User: How can a small protein grip a surface where exposed hydrophobic side chains lie among acidic ones, beside a proline-rich loop? That is the problem at this site on a plasmid stabilization system protein from Cyanophyceae.

The target sequence: MPYQVIISPTAADQIRELTARQRSMVLEGISQQLTSQPTVETRNRKLMRPNPLASWELRIGQLRVYYDVEEEPEAIVEILAVGIKDRNQVRFGDRLWEETDEDS

The starting binder, a 93-residue minibinder: KKKKKKDDEDEREAREEIREKIERAREALEKGEKPPYSRIRLKDVLMNEAKGSKRLREIIEKVYAEYRANRQLGKMNDKDLLDALLKRLDEAQ

In silico complex, binder last:
């Protein structure tokens, strides 16, 4: 695999909160779409505006995978958060996010 | 129970290990050498050291979130990341 994938503890907890089907979809999507060309924009991979959550978003149906990429010295993708699109918002477990910093 | 006193001691030890790794990375940057870990790898190593302490994990996560927000704007480089980590760790004592 050209990119190693590291799943952050926060993302791991979020993946564990998904249904088994959703978790399979996330892991398959990561494997198929993020290990070779994670920084090539497509309909499903988008560079985000600067924000504290992540640089990149991967869309898998209603699932959203937020990740960062490093090319040197090591090709790594870090999975930073995994959520579900709920209307116009992304939900991480019980929490809503609208491209702002985490609420206090 | 003595469990809470042991947890506080474990957290102090983890913080010391985390500080040492950050300091070594900072020293490498100051000398113009390659750091011992890439940016993402360093976070993974630090989070593993902090696995017994939610407080330390939250500190590391917050600093990296700040870094992600500011790096793309050119406001926070790798040295600033390491300095911010050390500062926030010291403030949490």
């Amino acid at each position: 695999m050209p990119y190693q994938v590291i799943i952050s503890p926060t993302a791991a907890d979020q993946i564990r909160e998904l249904t088994a089907r959703q978790r399979s979809m996330v892991l398959e999507g990561i494997s198929q779409q993020l290990t070779s060309q994670p920084t090539v924009e497509t309909r499903n991979r988008k560079l985000m505006r600067p924000n504290p959550l992540a640089s990149w978003e991967l869309r898998i149906g209603q699932l959203r995978v937020y990740y960062d990429v490093e090319e040197e010295p090591e090709a790594i993708v870090e999975i930073l958060a995994v959520g579900i699109k709920d209307r116009n918002q992304v939900r991480f477990g019980d929490r809503l996010w609208e491209e702002t910093d985490e609420d206090s | 129970k003595k469990k809470k006193k042991k947890d506080d001691e474990d957290e102090r030890e983890a913080r010391e290990e985390i500080r040492e790794k950050i300091e070594r990375a900072r020293e490498a940057l100051e000398k113009g050498e390659k750091p011992p870990y890439s940016r993402i790898r360093l976070k993974d190593v630090l989070m593993n050291e902090a696995k017994g302490s939610k407080r330390l994990r939250e500190i590391i996560e917050k600093v990296y979130a700040e870094y992600r927000a500011n790096r793309q704007l050119g406001k926070m480089n790798d040295k600033d990341l390491l300095d911010a980590l050390l500062k926030r760790l010291d403030e949490a004592q």

Expert: It has to cover the greasy patches without leaving nearby charges stranded. In the starting design, the binder's second helix lies against the target's strands, around Ile6, Ile76 and Glu78, while its third helix meets the loop from Pro50 to Leu53. All structures and outcomes here are computed predictions, so real binding may differ.

User: What happens on changing the binder's alanine 65 to histidine? The alanine, in the third helix, rests against the target's Pro52.

Expert: The mutant ranks worse than the parent, meaning the best design so far. Histidine still touches Pro52, and the binder's Gln72 gains a hydrogen bond to the target's Asn51 backbone, but the binder's Ala69 loses its hold on Asn51. The larger ring probably shifts the helix against the loop.

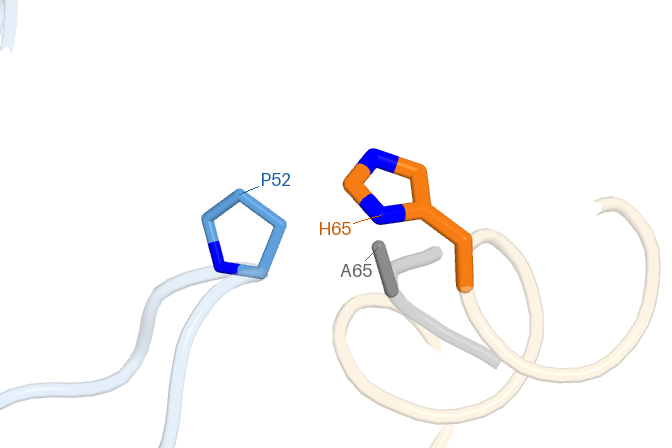
Binder alanine 65 to histidine beside target Pro52, with the old side chain gray, the new one orange and target residues blue. Only one of the repeated predictions is pictured each time, with dashes for its possible hydrogen bonds; the text follows the consensus of the predictions, so the two can differ.

User: And lysine 43 to arginine, in the binder's second helix? The lysine forms a salt bridge with the target's Glu78.

Expert: Predicted affinity decreases sharply. Arginine keeps the salt bridge, so the contacts do not explain the loss. Evidently, preserving the charge is not enough.

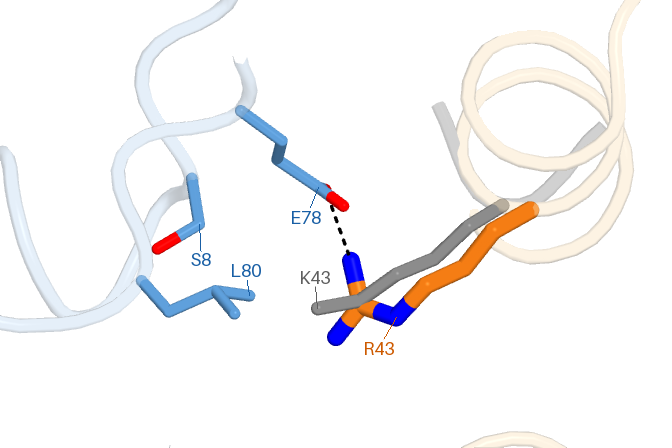
Lysine 43 to arginine, with target Ser8, Glu78 and Leu80.

User: What about lysine 43 to glutamate, facing that same target Glu78?

Expert: This is predicted to be very damaging, and the binder has no reliable placement on the target. Repulsion between neighboring carboxylates is a likely contributor.

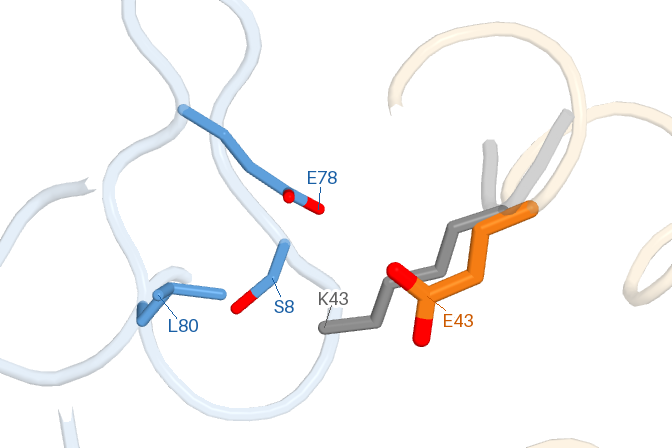
Lysine 43 to glutamate, with target Ser8, Glu78 and Leu80.

User: Further along that helix, methionine 47 only grazes the target's Pro9. How does methionine 47 to leucine fare?

Expert: The predicted effect is negative. Leucine makes no lasting contact with the target, perhaps because its shorter, branched side chain lacks methionine's reach.

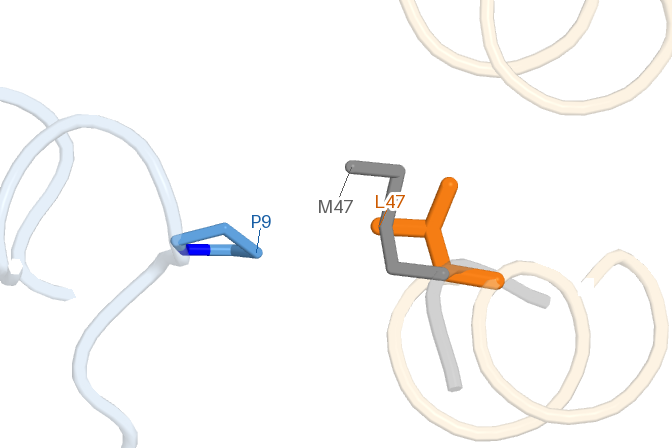
Methionine 47 to leucine, with target Pro9.

User: Take arginine 41 to tyrosine. This second-helix arginine hydrogen-bonds to the target's Gln4, pairs with Glu74 and lies against Ile76.

Expert: The result is a large predicted loss, with no dependable arrangement of the complex. Arginine offers a greasy stem and a charged, hydrogen-bonding tip, a combination that tyrosine presumably cannot replace.

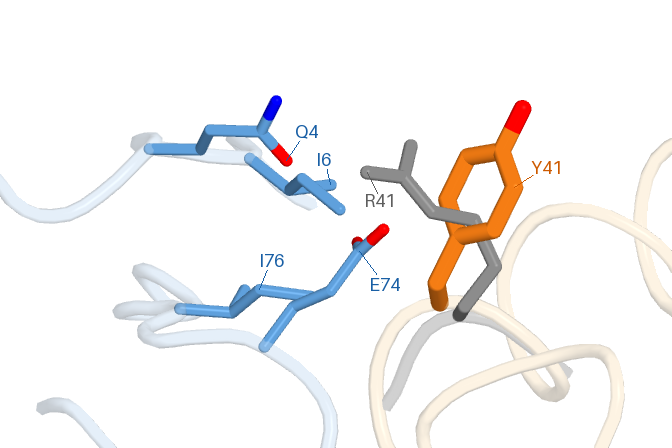
Arginine 41 to tyrosine, with target Gln4, Ile6, Glu74 and Ile76.

User: What does arginine 39 to glutamine do? The arginine leans on the target's Glu70 and hydrogen-bonds to it through the binder's backbone.

Expert: It ranks worse. The backbone bond survives, but the packing against Glu70 goes, as does the backbone bond between the binder's Ala69 and the target's Asn51. A long, positive side chain may suit this acidic stretch better.

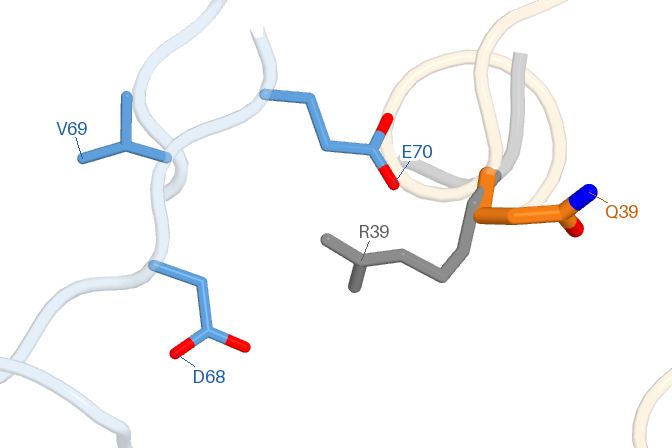
Arginine 39 to glutamine, with target Asp68, Val69 and Glu70.

User: Suppose arginine 39 to proline comes together with lysine 43 to arginine. The old residues engage the target's Glu70 and Glu78, respectively.

Expert: Predicted affinity decreases. Proline, which has no backbone NH to donate, loses the hydrogen bond and hardly meets Glu70. Arg43 keeps the bridge to Glu78, while the binder's Ser38 leaves the target's Pro73. Why the pair suffers less than Arg43 alone is unclear.

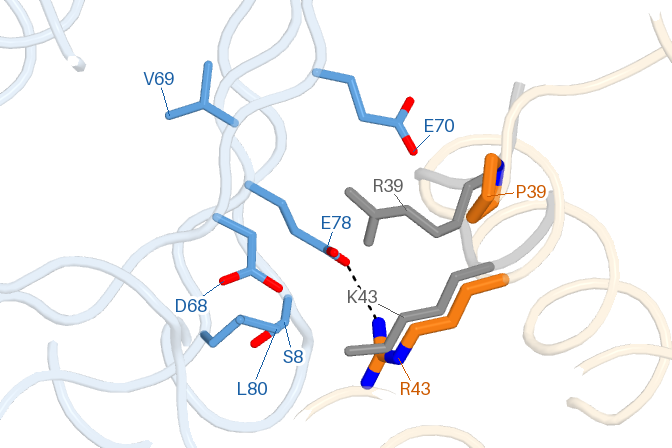
Arginine 39 to proline and lysine 43 to arginine, with target Ser8, Asp68, Val69, Glu70, Glu78 and Leu80.

User: Back at the binder residue resting on the target's Pro52, what about alanine 65 to glycine?

Expert: This swap is predicted to be advantageous, and the mutant becomes the parent. Glycine just brushes the target's Asn51 and Pro52. Taken with the histidine result, this suggests that room for the loop matters more here than side-chain contact, even though glycine usually destabilizes a helix.

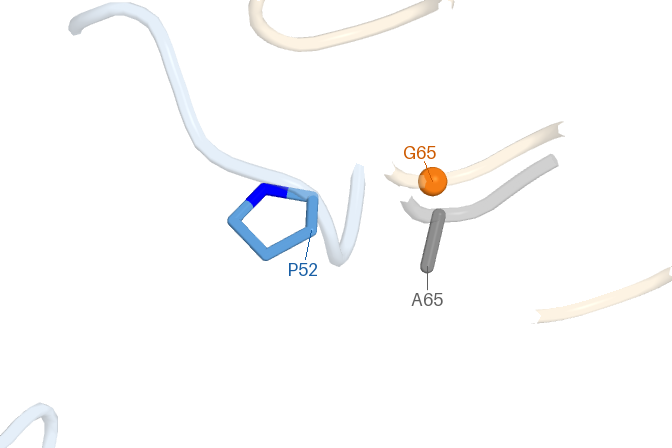
Alanine 65 to glycine, with target Pro52.

User: How about leucine 73 to glutamate? The leucine, in the third helix, sits against the target's Pro50.

Expert: It is predicted to be tolerated, ranking about level with the parent, and is not carried forward. Glutamate makes only glancing contact with Pro50, so the leucine's packing seems to contribute little.

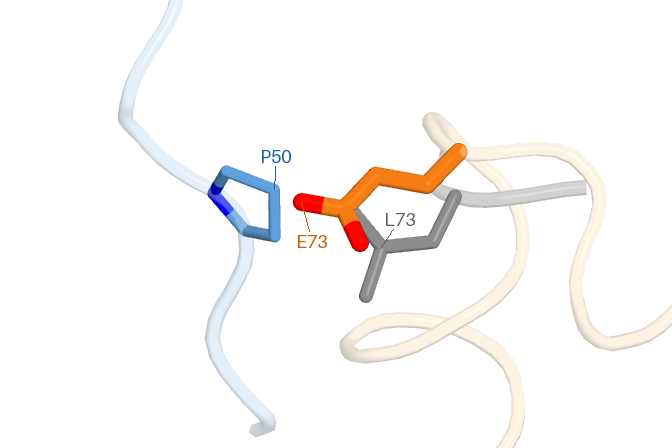
Leucine 73 to glutamate, with target Pro50.

User: Consider isoleucine 40 to arginine with alanine 69 to threonine. The isoleucine nestles among the target's Asp68, Val69, Glu70, Ile76 and Glu78, with a backbone bond to Glu70. The alanine touches the target's Asn51 and Pro52.

Expert: The pair ranks far worse, and the prediction cannot place the binder with confidence. Burying a long, charged side chain at position 40 could be costly despite the nearby acids, but neither swap can be blamed separately.

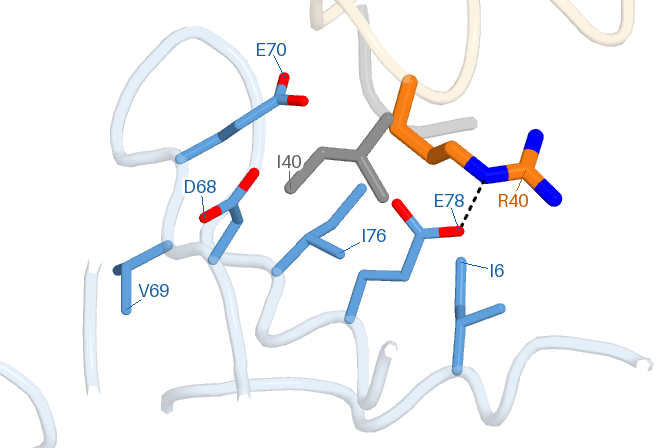
Isoleucine 40 to arginine, with target Ile6, Asp68, Val69, Glu70, Ile76 and Glu78.

User: What follows from arginine 68 to tyrosine? This third-helix arginine hydrogen-bonds to the target's backbone at Pro52 and Leu53, and touches its Asp68 and Leu80.

Expert: The predicted effect is strongly negative, leaving the binding geometry uncertain. Arginine can donate hydrogen bonds to several backbone carbonyls at once, which a rigid ring with a single hydroxyl is unlikely to match.

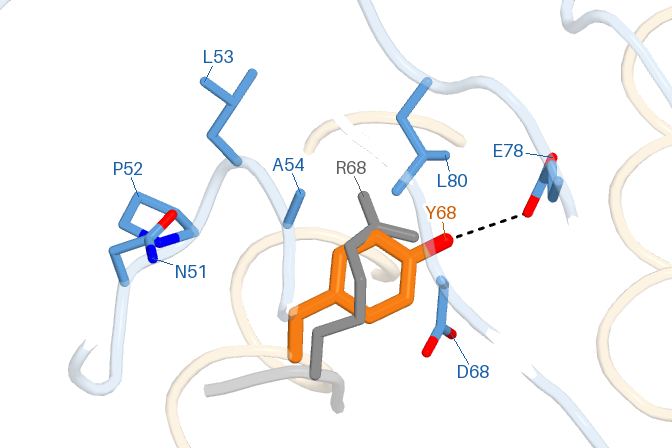
Arginine 68 to tyrosine, with target Asn51, Pro52, Leu53, Ala54, Asp68, Glu78 and Leu80.

User: And arginine 41 to tryptophan plus lysine 43 to glutamate? The arginine engages the target's Gln4, Glu74 and Ile76, and the lysine pairs with Glu78.

Expert: Predicted affinity decreases steeply. Tryptophan covers the target's Ile6 and Ile76 but loses the polar links, while Glu43 puts a negative charge beside Glu78. The binder's Ile40 also loses the target's Asp68, and its Arg68 the bond to Leu53. Glu43 is already very damaging alone in the predictions, so tryptophan's share is unknown.

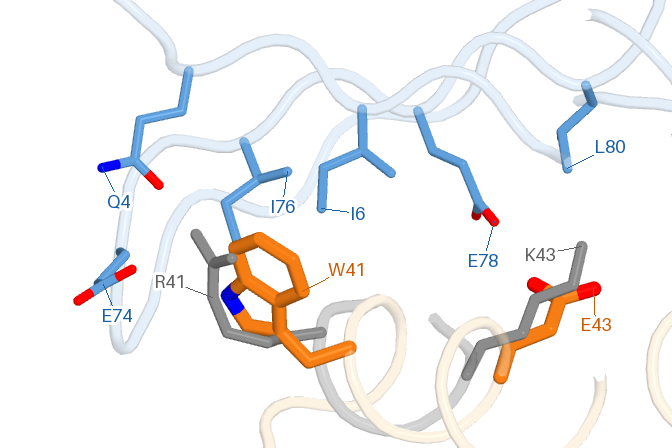
Arginine 41 to tryptophan and lysine 43 to glutamate, with target Gln4, Ile6, Glu74, Ile76, Glu78 and Leu80.

User: What of isoleucine 40 to leucine, in the hollow formed by the target's Asp68, Val69, Glu70, Ile76 and Glu78?

Expert: That gives a predicted gain, and this mutant is the new parent. Leucine keeps the backbone bond and all the packing except with Glu78. The binder's Arg68 now forms a salt bridge with the target's Asp68 and touches Ala54, although the binder's Glu61 comes near the like-charged Glu78. Moving the branch point may let both helices settle more favorably.

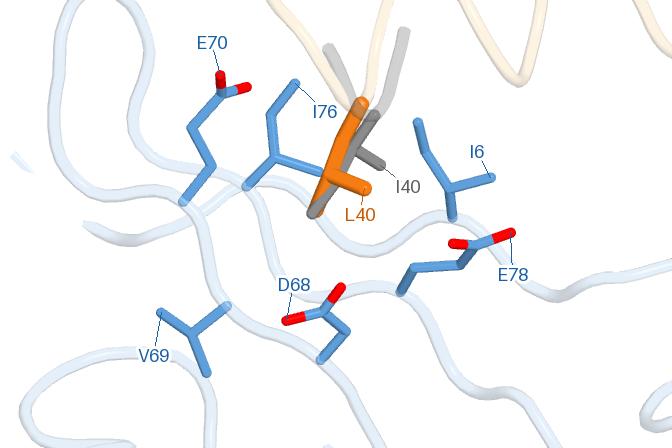
Isoleucine 40 to leucine, with target Ile6, Asp68, Val69, Glu70, Ile76 and Glu78.

User: Next is serine 38 to lysine with arginine 68 to tryptophan. The serine, in a loop, hydrogen-bonds to the target's Glu70 and Glu74 and touches Pro73. The arginine engages the target's Pro52 backbone, Ala54, Asp68 and Leu80.

Expert: Together they are predicted to be severely damaging, and no trustworthy complex emerges. Losing Arg68's polar contacts could account for this, as with tyrosine, but the lysine's effect is not isolated.

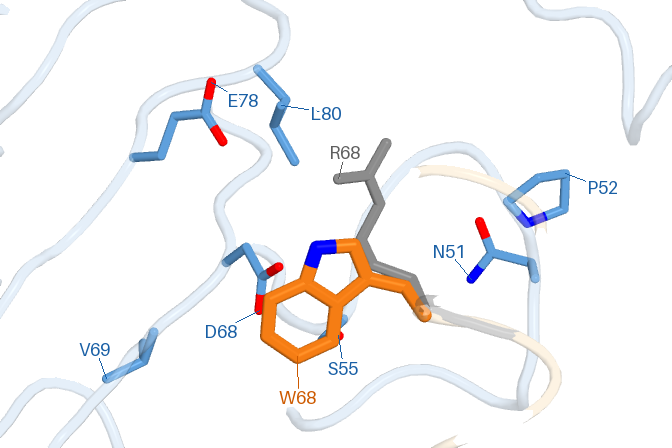
Arginine 68 to tryptophan, overlaid on the parent's pose, with target Asn51, Pro52, Ser55, Asp68, Val69, Glu78 and Leu80.

User: How does arginine 41 to leucine compare, given the arginine's contacts with the target's Gln4, Glu74 and Ile76?

Expert: It ranks much worse. Leucine retains only Ile76. The binder's Ser38 and Arg71 also lose their links to the target's Glu74 and Asp68, respectively, though Glu61 moves clear of the target's Glu78. Every replacement at position 41 removes the charged tip, so hydrophobic contact alone appears insufficient.

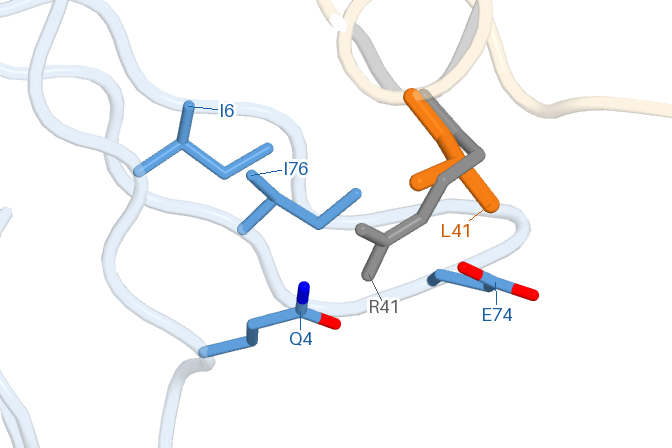
Arginine 41 to leucine, with target Gln4, Ile6, Glu74 and Ile76.

User: What about lysine 43 to histidine with alanine 69 to valine? The lysine pairs with the target's Glu78, and the alanine touches Asn51 and Pro52.

Expert: Predicted affinity increases, and both swaps are kept. Histidine hydrogen-bonds to Glu78 and lies against it, while valine extends the loop contact to Pro50. Around the target's Glu78, the binder's Leu40 regains contact and Glu61 withdraws, but Asp44 brings a like charge close. The binder's Ser38 and Arg39 lose links to the target's Glu74 and Asp68, respectively. Fuller packing may outweigh those costs, though neither swap can take the credit alone.

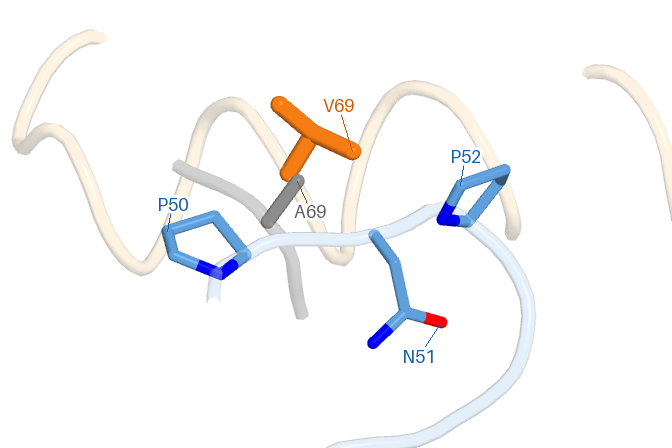
Alanine 69 to valine, with target Pro50, Asn51 and Pro52.

User: Which design comes out best overall?

Expert: The one combining alanine 65 to glycine, isoleucine 40 to leucine, lysine 43 to histidine and alanine 69 to valine. It ranks far better than the start, with a confidently predicted interface.

Its sequence: KKKKKKDDEDEREAREEIREKIERAREALEKGEKPPYSRLRLHDVLMNEAKGSKRLREIIEKVYGEYRVNRQLGKMNDKDLLDALLKRLDEAQ

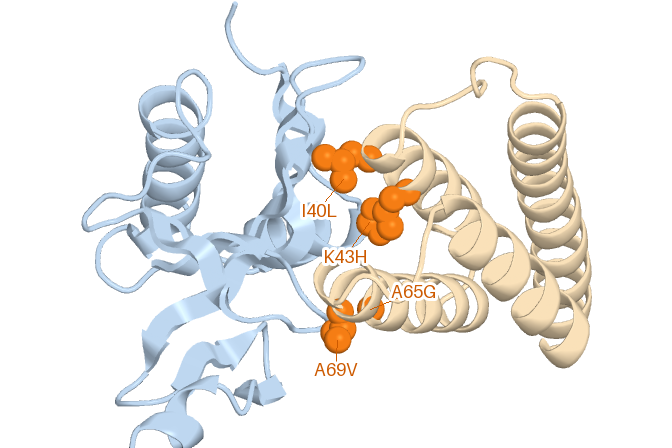
The whole final complex, with the target pale blue, the binder pale orange and side chains that differ from the start as orange spheres.

User: So what does this target want from a binder?

Expert: The predictions favor a hydrophobic anchor flanked by arginines. Leucine at binder position 40 fills the hollow by the target's Val69 and Ile76. Arg41 links the target's Gln4 and Glu74 while covering Ile6 and Ile76, and Arg68 joins the target's Pro52 backbone to its Asp68. The binder's Ser38 and Arg39 hold the strand at Glu70, and Met47 reaches Pro9.

Opposite the target's Glu78, position 43 suits lysine or, alongside Val69 in the binder, a hydrogen-bonding histidine. Against the proline-rich loop, the predictions favor glycine at 65 and accommodate valine at 69, while 73 accepts leucine or glutamate.

They disfavor bulk at 65, glutamate or arginine at 43, shorter side chains at 39 and 47, and trading Arg41 or Arg68 for an aromatic or hydrophobic residue. A buried charge at 40 is also suspect, though it appears only in a double swap.